# Substitutions in a minibinder against NIF3 1

The target is the bacterial protein NIF3 1.

Target sequence: MYKLNFFVPLEDKESVKEALFSIGVGRYEKYESCSFETLGAGQFKPIKDANPYIGKVNKLEKVQEYKVEMICSDELIKEAIKVLKESHPYEEVAYEVFKMEEF

Starting binder sequence: GLPPERQRELEEAFRKLLEFKKAFWRFYKVLRERGASPEDLDRLMKAHKRIAKYLRRKIREAFQ

Folding the sequences together gives this model.
Amino acid sequence: MYKLNFFVPLEDKESVKEALFSIGVGRYEKYESCSFETLGAGQFKPIKDANPYIGKVNKLEKVQEYKVEMICSDELIKEAIKVLKESHPYEEVAYEVFKMEEF
Amino acid sequence: GLPPERQRELEEAFRKLLEFKKAFWRFYKVLRERGASPEDLDRLMKAHKRIAKYLRRKIREAFQ
Repeated sequence: MYKLNFFVPLEDKESVKEALFSIGVGRYEKYESCSFETLGAGQFKPIKDANPYIGKVNKLEKVQEYKVEMICSDELIKEAIKVLKESHPYEEVAYEVFKMEEF
Repeated sequence: GLPPERQRELEEAFRKLLEFKKAFWRFYKVLRERGASPEDLDRLMKAHKRIAKYLRRKIREAFQ
């Protein structure tokens, strides 16, 4: 079992969630479409040779975004990463994958 | 910014685009459940991403 976390603009959150839920991400026992999300303030400064979706090279940018967290089965994680990338508005998607220990 | 009526039209156009993307992923689910190959599903995802990007750009251009 994996934990998949990703960062997404406010206006794109629901379509990316729909994409992942449609393949079975966020299923746990008798529940589906499970996720947790936190509205936060992201920041970044694009550097030389960046082609930023938002902001300008060498300018610190602060943006509202959601961190979305879902559980994902071992069987789905590779497809889930593809679906995330193809449903996300950015060319470079910020995401994290953690292996969950079972006790 | 845009006049209020044009702003409402722009927002409606993006709402329609969101509906289009949601419908695509529900269709993707159906094909996947019916045994579509990983290669075909990958082509479909990439085609969808290209179309969605194109539509977003055209909506923005129409309301300049």

All structures and binding effects described here are computed predictions, not measurements.

## Trial 1: Y28F

Y28F, in helix 1 of the binder, is predicted to destabilize the complex severely. In the starting design, Y28 rests against target I23 and hydrogen-bonds to target E79. Phenylalanine keeps the ring but lacks the hydroxyl, and the variant has no reliable binding pose. The hydroxyl may help position this end of the helix, or simply suit the neighborhood of a carboxylate better than a bare ring does. The starting design remains the best design so far.

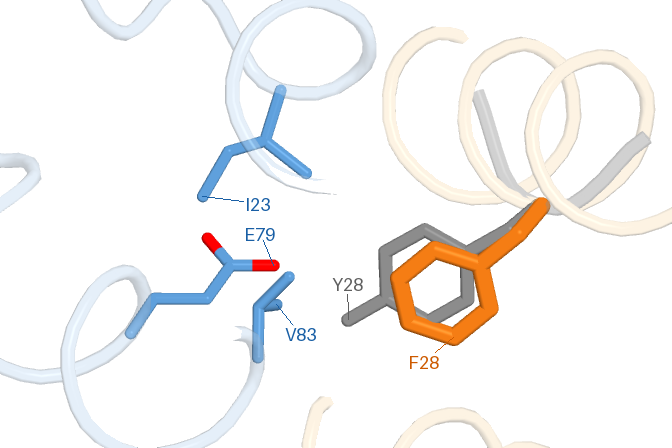
Y28F overlaid on the earlier design's pose near target I23, E79 and V83, with the old side chain in gray, the new one in orange and target residues in blue. These views use one predicted model apiece and draw its polar contacts as dashes; only those that persist from model to model count as bonds in the text.

## Trial 2: K22E

Reversing a charge in helix 1 with K22E is predicted to destabilize the complex. The binder's K22 lies against target E18, whereas the glutamate touches target S15 instead. A likely explanation is that an acid is unwelcome beside E18, and that the new contact does not make up for the one given up. The lysine stays.

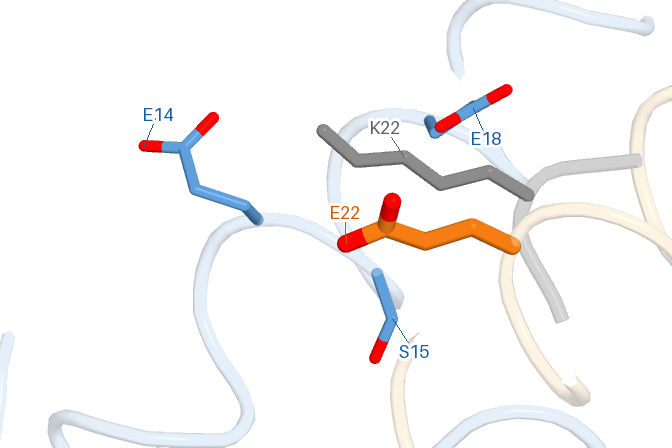
K22E with target E14, S15 and E18.

## Trial 3: K49D

K49D, in helix 2, brings a large predicted destabilization. The binder's K49 lies along target E86 and hydrogen-bonds to the backbone of target K85, near the end of a target helix where carbonyl oxygens tend to be available. Aspartate is much shorter, cannot donate that bond, and would put negative charge near E86. Any of these could explain why the variant cannot be placed on the target with confidence. It is discarded.

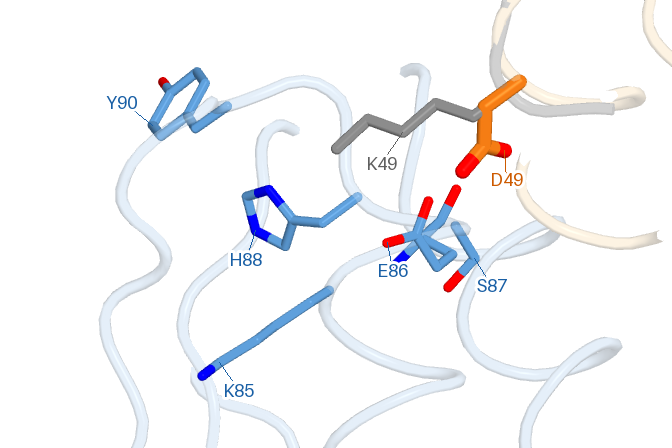
K49D overlaid on the earlier design's pose, with target K85, E86, S87, H88 and Y90.

## Trial 4: K49F

With K49F, the complex is again predicted to be far less stable than with the starting design. The lysine's contacts with target K85 and E86 give way to an uncertain pose. Phenylalanine offers plenty of packing surface and no negative charge, so avoiding an acid is evidently not enough. Taken with the aspartate result, this suggests that the site needs a flexible, positively charged hydrogen-bond donor. K49 is retained.

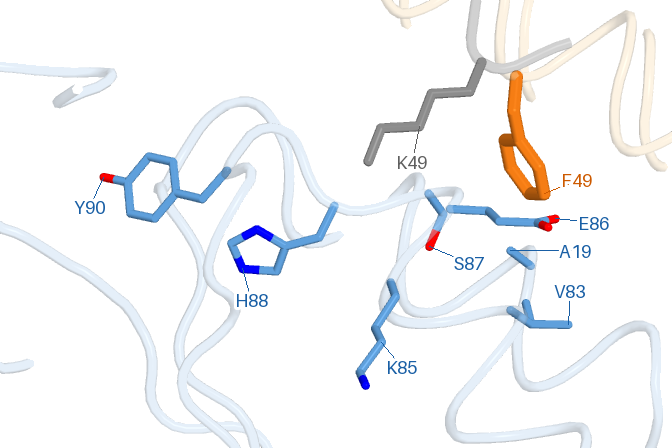
K49F with target A19, V83, K85, E86, S87, H88 and Y90.

## Trial 5: K22I

The substitution K22I is predicted to stabilize the complex. Where the binder's lysine touched only target E18, isoleucine lies against both S15 and E18. Elsewhere, binder R26 now packs against E18, its salt-bridge partner, and binder R60 gains a hydrogen bond to target Y53.

Position 22 therefore does not seem to need a positive charge. A compact hydrophobic side chain can cover the carbon atoms of these polar residues without the repulsion that glutamate probably introduced. Binder Y28 also loses its hydrogen bond to target E79, so that bond alone is an incomplete explanation for trial 1. The K22I variant becomes the best design so far.

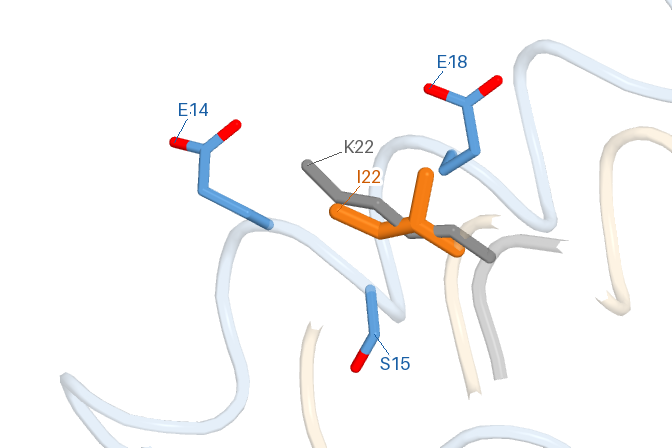
K22I with target E14, S15 and E18.

## Trial 6: M45F

Made on the K22I design, M45F is predicted to destabilize the complex sharply. M45, in helix 2 of the binder, nestles against target K82, V83 and E86; with phenylalanine, no convincing pose emerges. Both side chains are hydrophobic, which points to shape as the problem. Methionine can bend to follow the surface of a helix, while a broad, rigid ring may not fit the same space. M45 is kept.

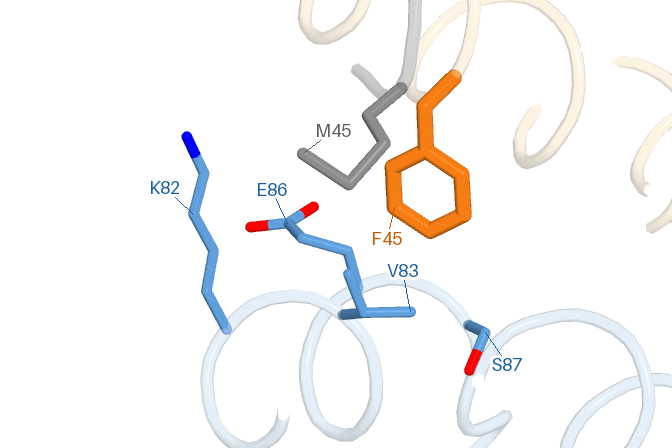
M45F with target K82, V83, E86 and S87.

## Trial 7: K49D

K49D, this time combined with I22, is predicted to destabilize the complex greatly. The binder's lysine still bonds to the backbone of target K85 and lies along E86, and replacing it once more leaves the pose unresolved. The improvement in helix 1 apparently cannot compensate for a short acid at this point in helix 2. The K22I design stands.

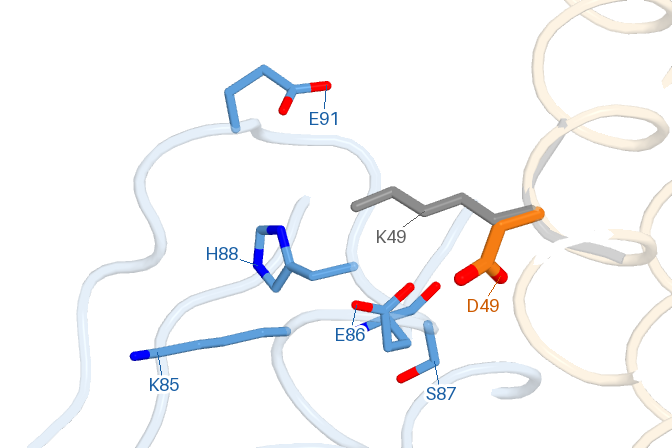
K49D overlaid on the earlier design's pose, with target K85, E86, S87, H88 and E91.

## Trial 8: R32T

A large loss of predicted stability follows from R32T, in helix 1. The binder's R32 packs against target I23, hydrogen-bonds to its backbone and forms a salt bridge with target E79. Threonine makes no lasting contact with the target. Arginine seems suited here because its long stem serves the hydrophobic residue while its charged tip serves the carbonyl and the acid. Threonine has neither the reach nor the charge, and it is not adopted.

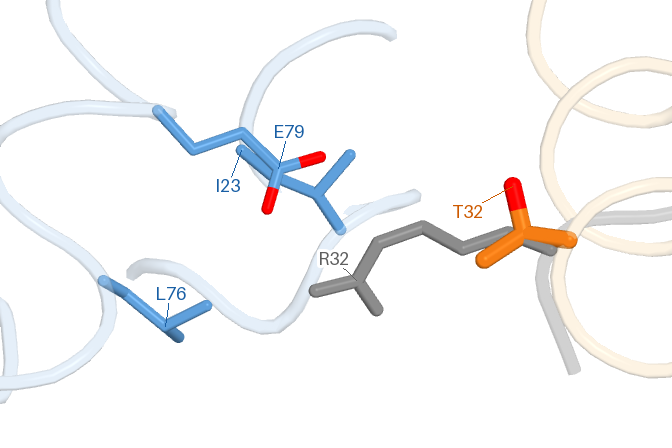
R32T with target I23, L76 and E79.

## Trial 9: K29Y

K29Y, also in helix 1, is predicted to leave the complex much less stable. The binder's K29 rests against target S22, and the tyrosine variant has no dependable pose. The ring might crowd the target where a flexible lysine can bend away, but the loss of so modest a contact does not explain the size of the effect. The lysine remains.

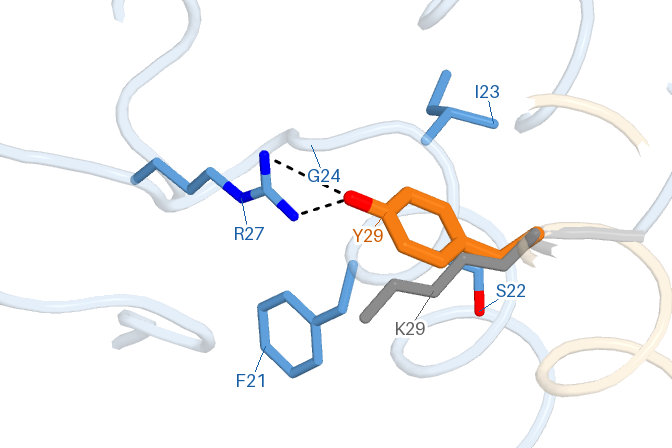
K29Y with target F21, S22, I23, G24 and R27.

## Trial 10: L18A

Trimming a helix 1 side chain with L18A is predicted to destabilize the complex. The binder's L18 lies against target S15, while alanine keeps no consistent contact, and the binder shifts on the target.

In the new pose, binder F14 touches target E11, and binder W25 and Y28 hydrogen-bond to target S22 and E86, respectively. However, W25 and R26 lose their packing against target E18, and Y28 leaves target I23. Leucine may thus act as a prop that holds the rest of the helix in place, and the new contacts do not appear to repay the lost packing. L18 stays.

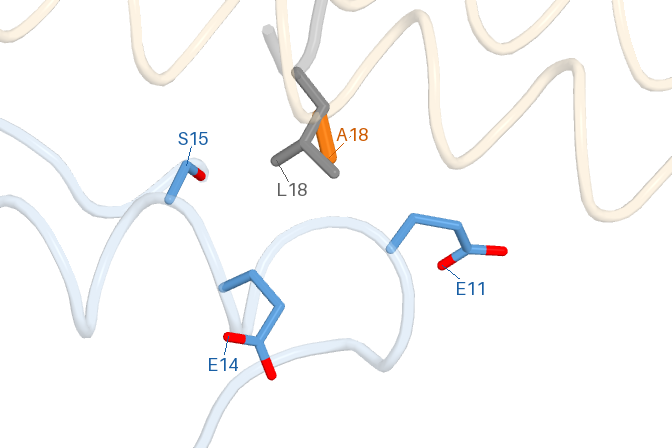
L18A with target E11, E14 and S15.

## Trial 11: E5S

E5S leaves the predicted stability of the complex essentially unchanged. Position 5 lies near the start of binder helix 1, and neither glutamate nor serine maintains contact with the target. Removing a charge this far from the interface seems to matter little. The best design so far still carries only K22I.

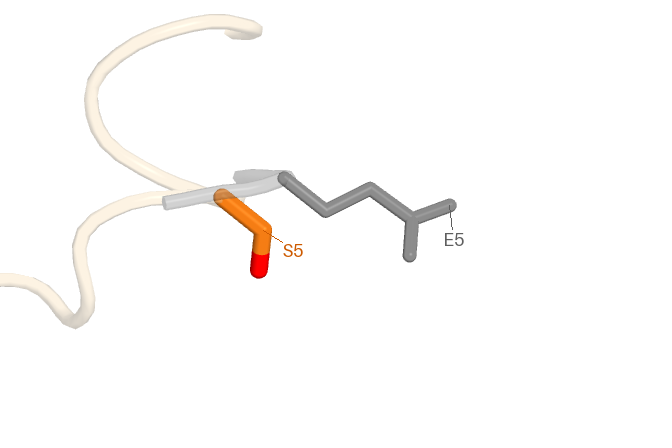
E5S, with no target residue close enough to be drawn.

## Trial 12: K21T

For K21T, in helix 1, the prediction is a strongly destabilized complex. The binder's K21 forms a salt bridge with target D12, and both packs against and hydrogen-bonds to target S15. The threonine variant cannot be confidently positioned. Although threonine can form hydrogen bonds, it is neutral, probably too short to span these partners, and less comfortable in a helix. K21 is preserved.

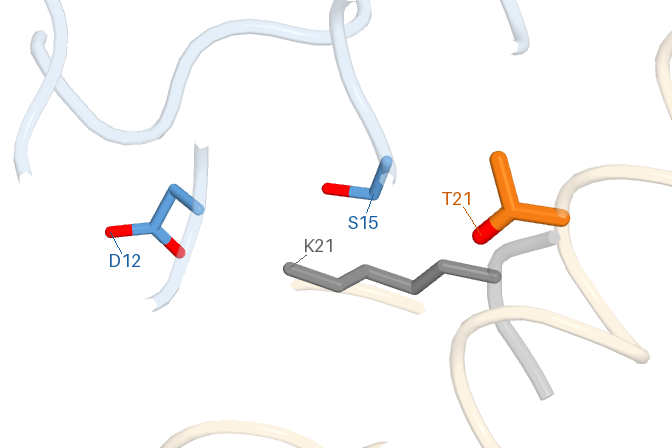
K21T with target D12 and S15.

## Trial 13: F14R

F14R is predicted to stabilize the complex. In the best design so far, F14 sits in binder helix 1 without a persistent target contact, whereas arginine forms a salt bridge with target E11. The gain plausibly comes from extending the interface at its edge, where a long basic side chain can reach an acid without displacing an existing contact. The design with F14R and K22I is carried forward.

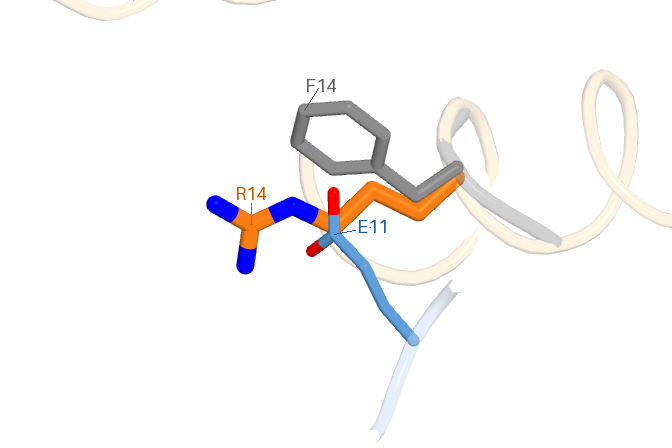
F14R with target E11.

## Trial 14: L18I

On this new background, L18I is predicted to destabilize the complex. The binder's leucine rests on target S15, but isoleucine lies against target E11 instead. Binder R14 loses its salt bridge to E11, and binder K21 loses its hydrogen bond to S15. The two isomers are equally large, but isoleucine branches closer to the backbone, which may push its bulk toward E11 and disturb the neighboring interactions. Leucine is retained.

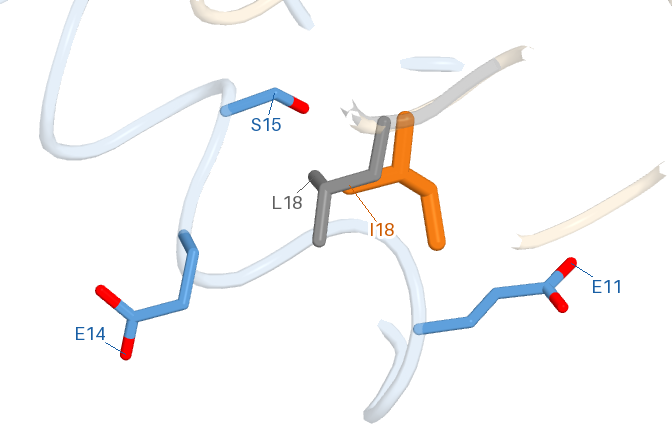
L18I with target E11, E14 and S15.

## Trial 15: K49R

Exchanging one basic residue for another with K49R is predicted to stabilize the complex. Arginine preserves the lysine's packing along target E86 and its hydrogen bond to the backbone of target K85. It adds hydrogen bonds to the backbones of target E86, H88 and Y90, as well as a salt bridge to target E91.

The guanidinium group can donate hydrogen bonds in several directions, which seems well matched to the carbonyls where the target helix turns into a loop. This also fits the predicted losses with aspartate and phenylalanine, whose side chains can donate none. K49R joins F14R and K22I in the best design so far.

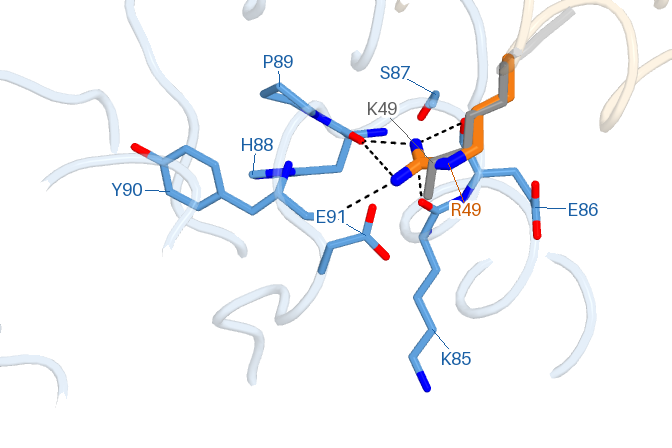
K49R with target K85, E86, S87, H88, P89, Y90 and E91.

## Trial 16: L18R

L18R is predicted neither to stabilize nor to destabilize the complex appreciably. The binder's leucine packs against target S15, while arginine only grazes target E11, E14 and S15 and forms no salt bridge with the nearby acids. Like leucine, it is fairly long and unbranched next to the backbone, which may be why it is tolerated where alanine and isoleucine are not. With no clear gain, L18 stays.

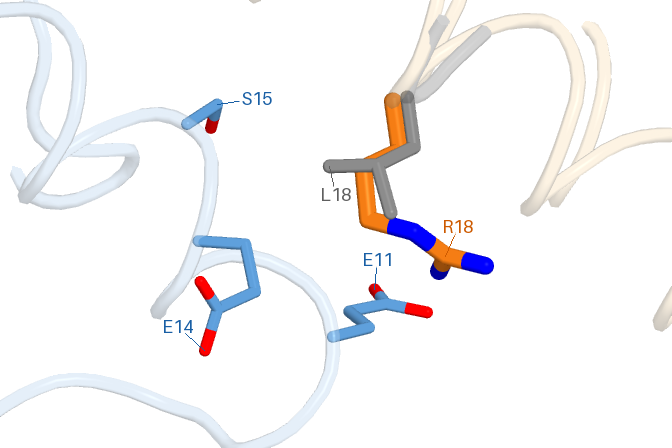
L18R with target E11, E14 and S15.

## The final design

The best design overall is the one from trial 15, carrying F14R, K22I and K49R. It has a confidently modelled interface and is predicted to form a much more stable complex than the starting design.

Final binder sequence: GLPPERQRELEEARRKLLEFKIAFWRFYKVLRERGASPEDLDRLMKAHRRIAKYLRRKIREAFQ

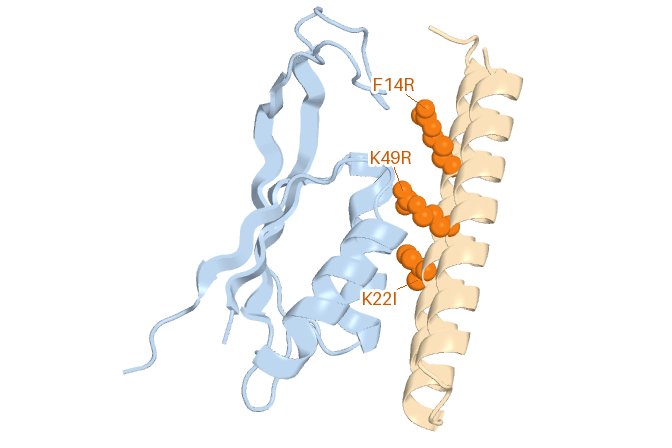
The whole final complex, with the target in pale blue, the binder in pale orange and the side chains that differ from the start as orange spheres.

## What this target wants from a binder

The predictions favor long basic side chains facing the target's acids and backbone carbonyls. In helix 1, binder R14 pairs with target E11, K21 with D12 and S15, and R32 with E79 and the backbone of I23. In helix 2, arginine is the preferred residue at 49, where it engages E91 and the backbone from K85 into the following loop. Binder R26, K53 and R56 add salt bridges, though they were not varied.

Between these polar anchors, the models favor packing of the right shape: leucine at 18 against target S15, with arginine tolerated; isoleucine at 22 across S15 and E18; tyrosine at 28 against I23; lysine at 29 against S22; and flexible methionine at 45 against K82, V83 and E86. Binder W25, also untested, sits centrally against target E18, A19, V83 and S87.

The predictions argue against acids at binder positions 22 and 49, threonine at 21 and 32, alanine or isoleucine at 18, and removing the hydroxyl at 28. They also disfavor the aromatic rings tried in place of flexible side chains at 29, 45 and 49.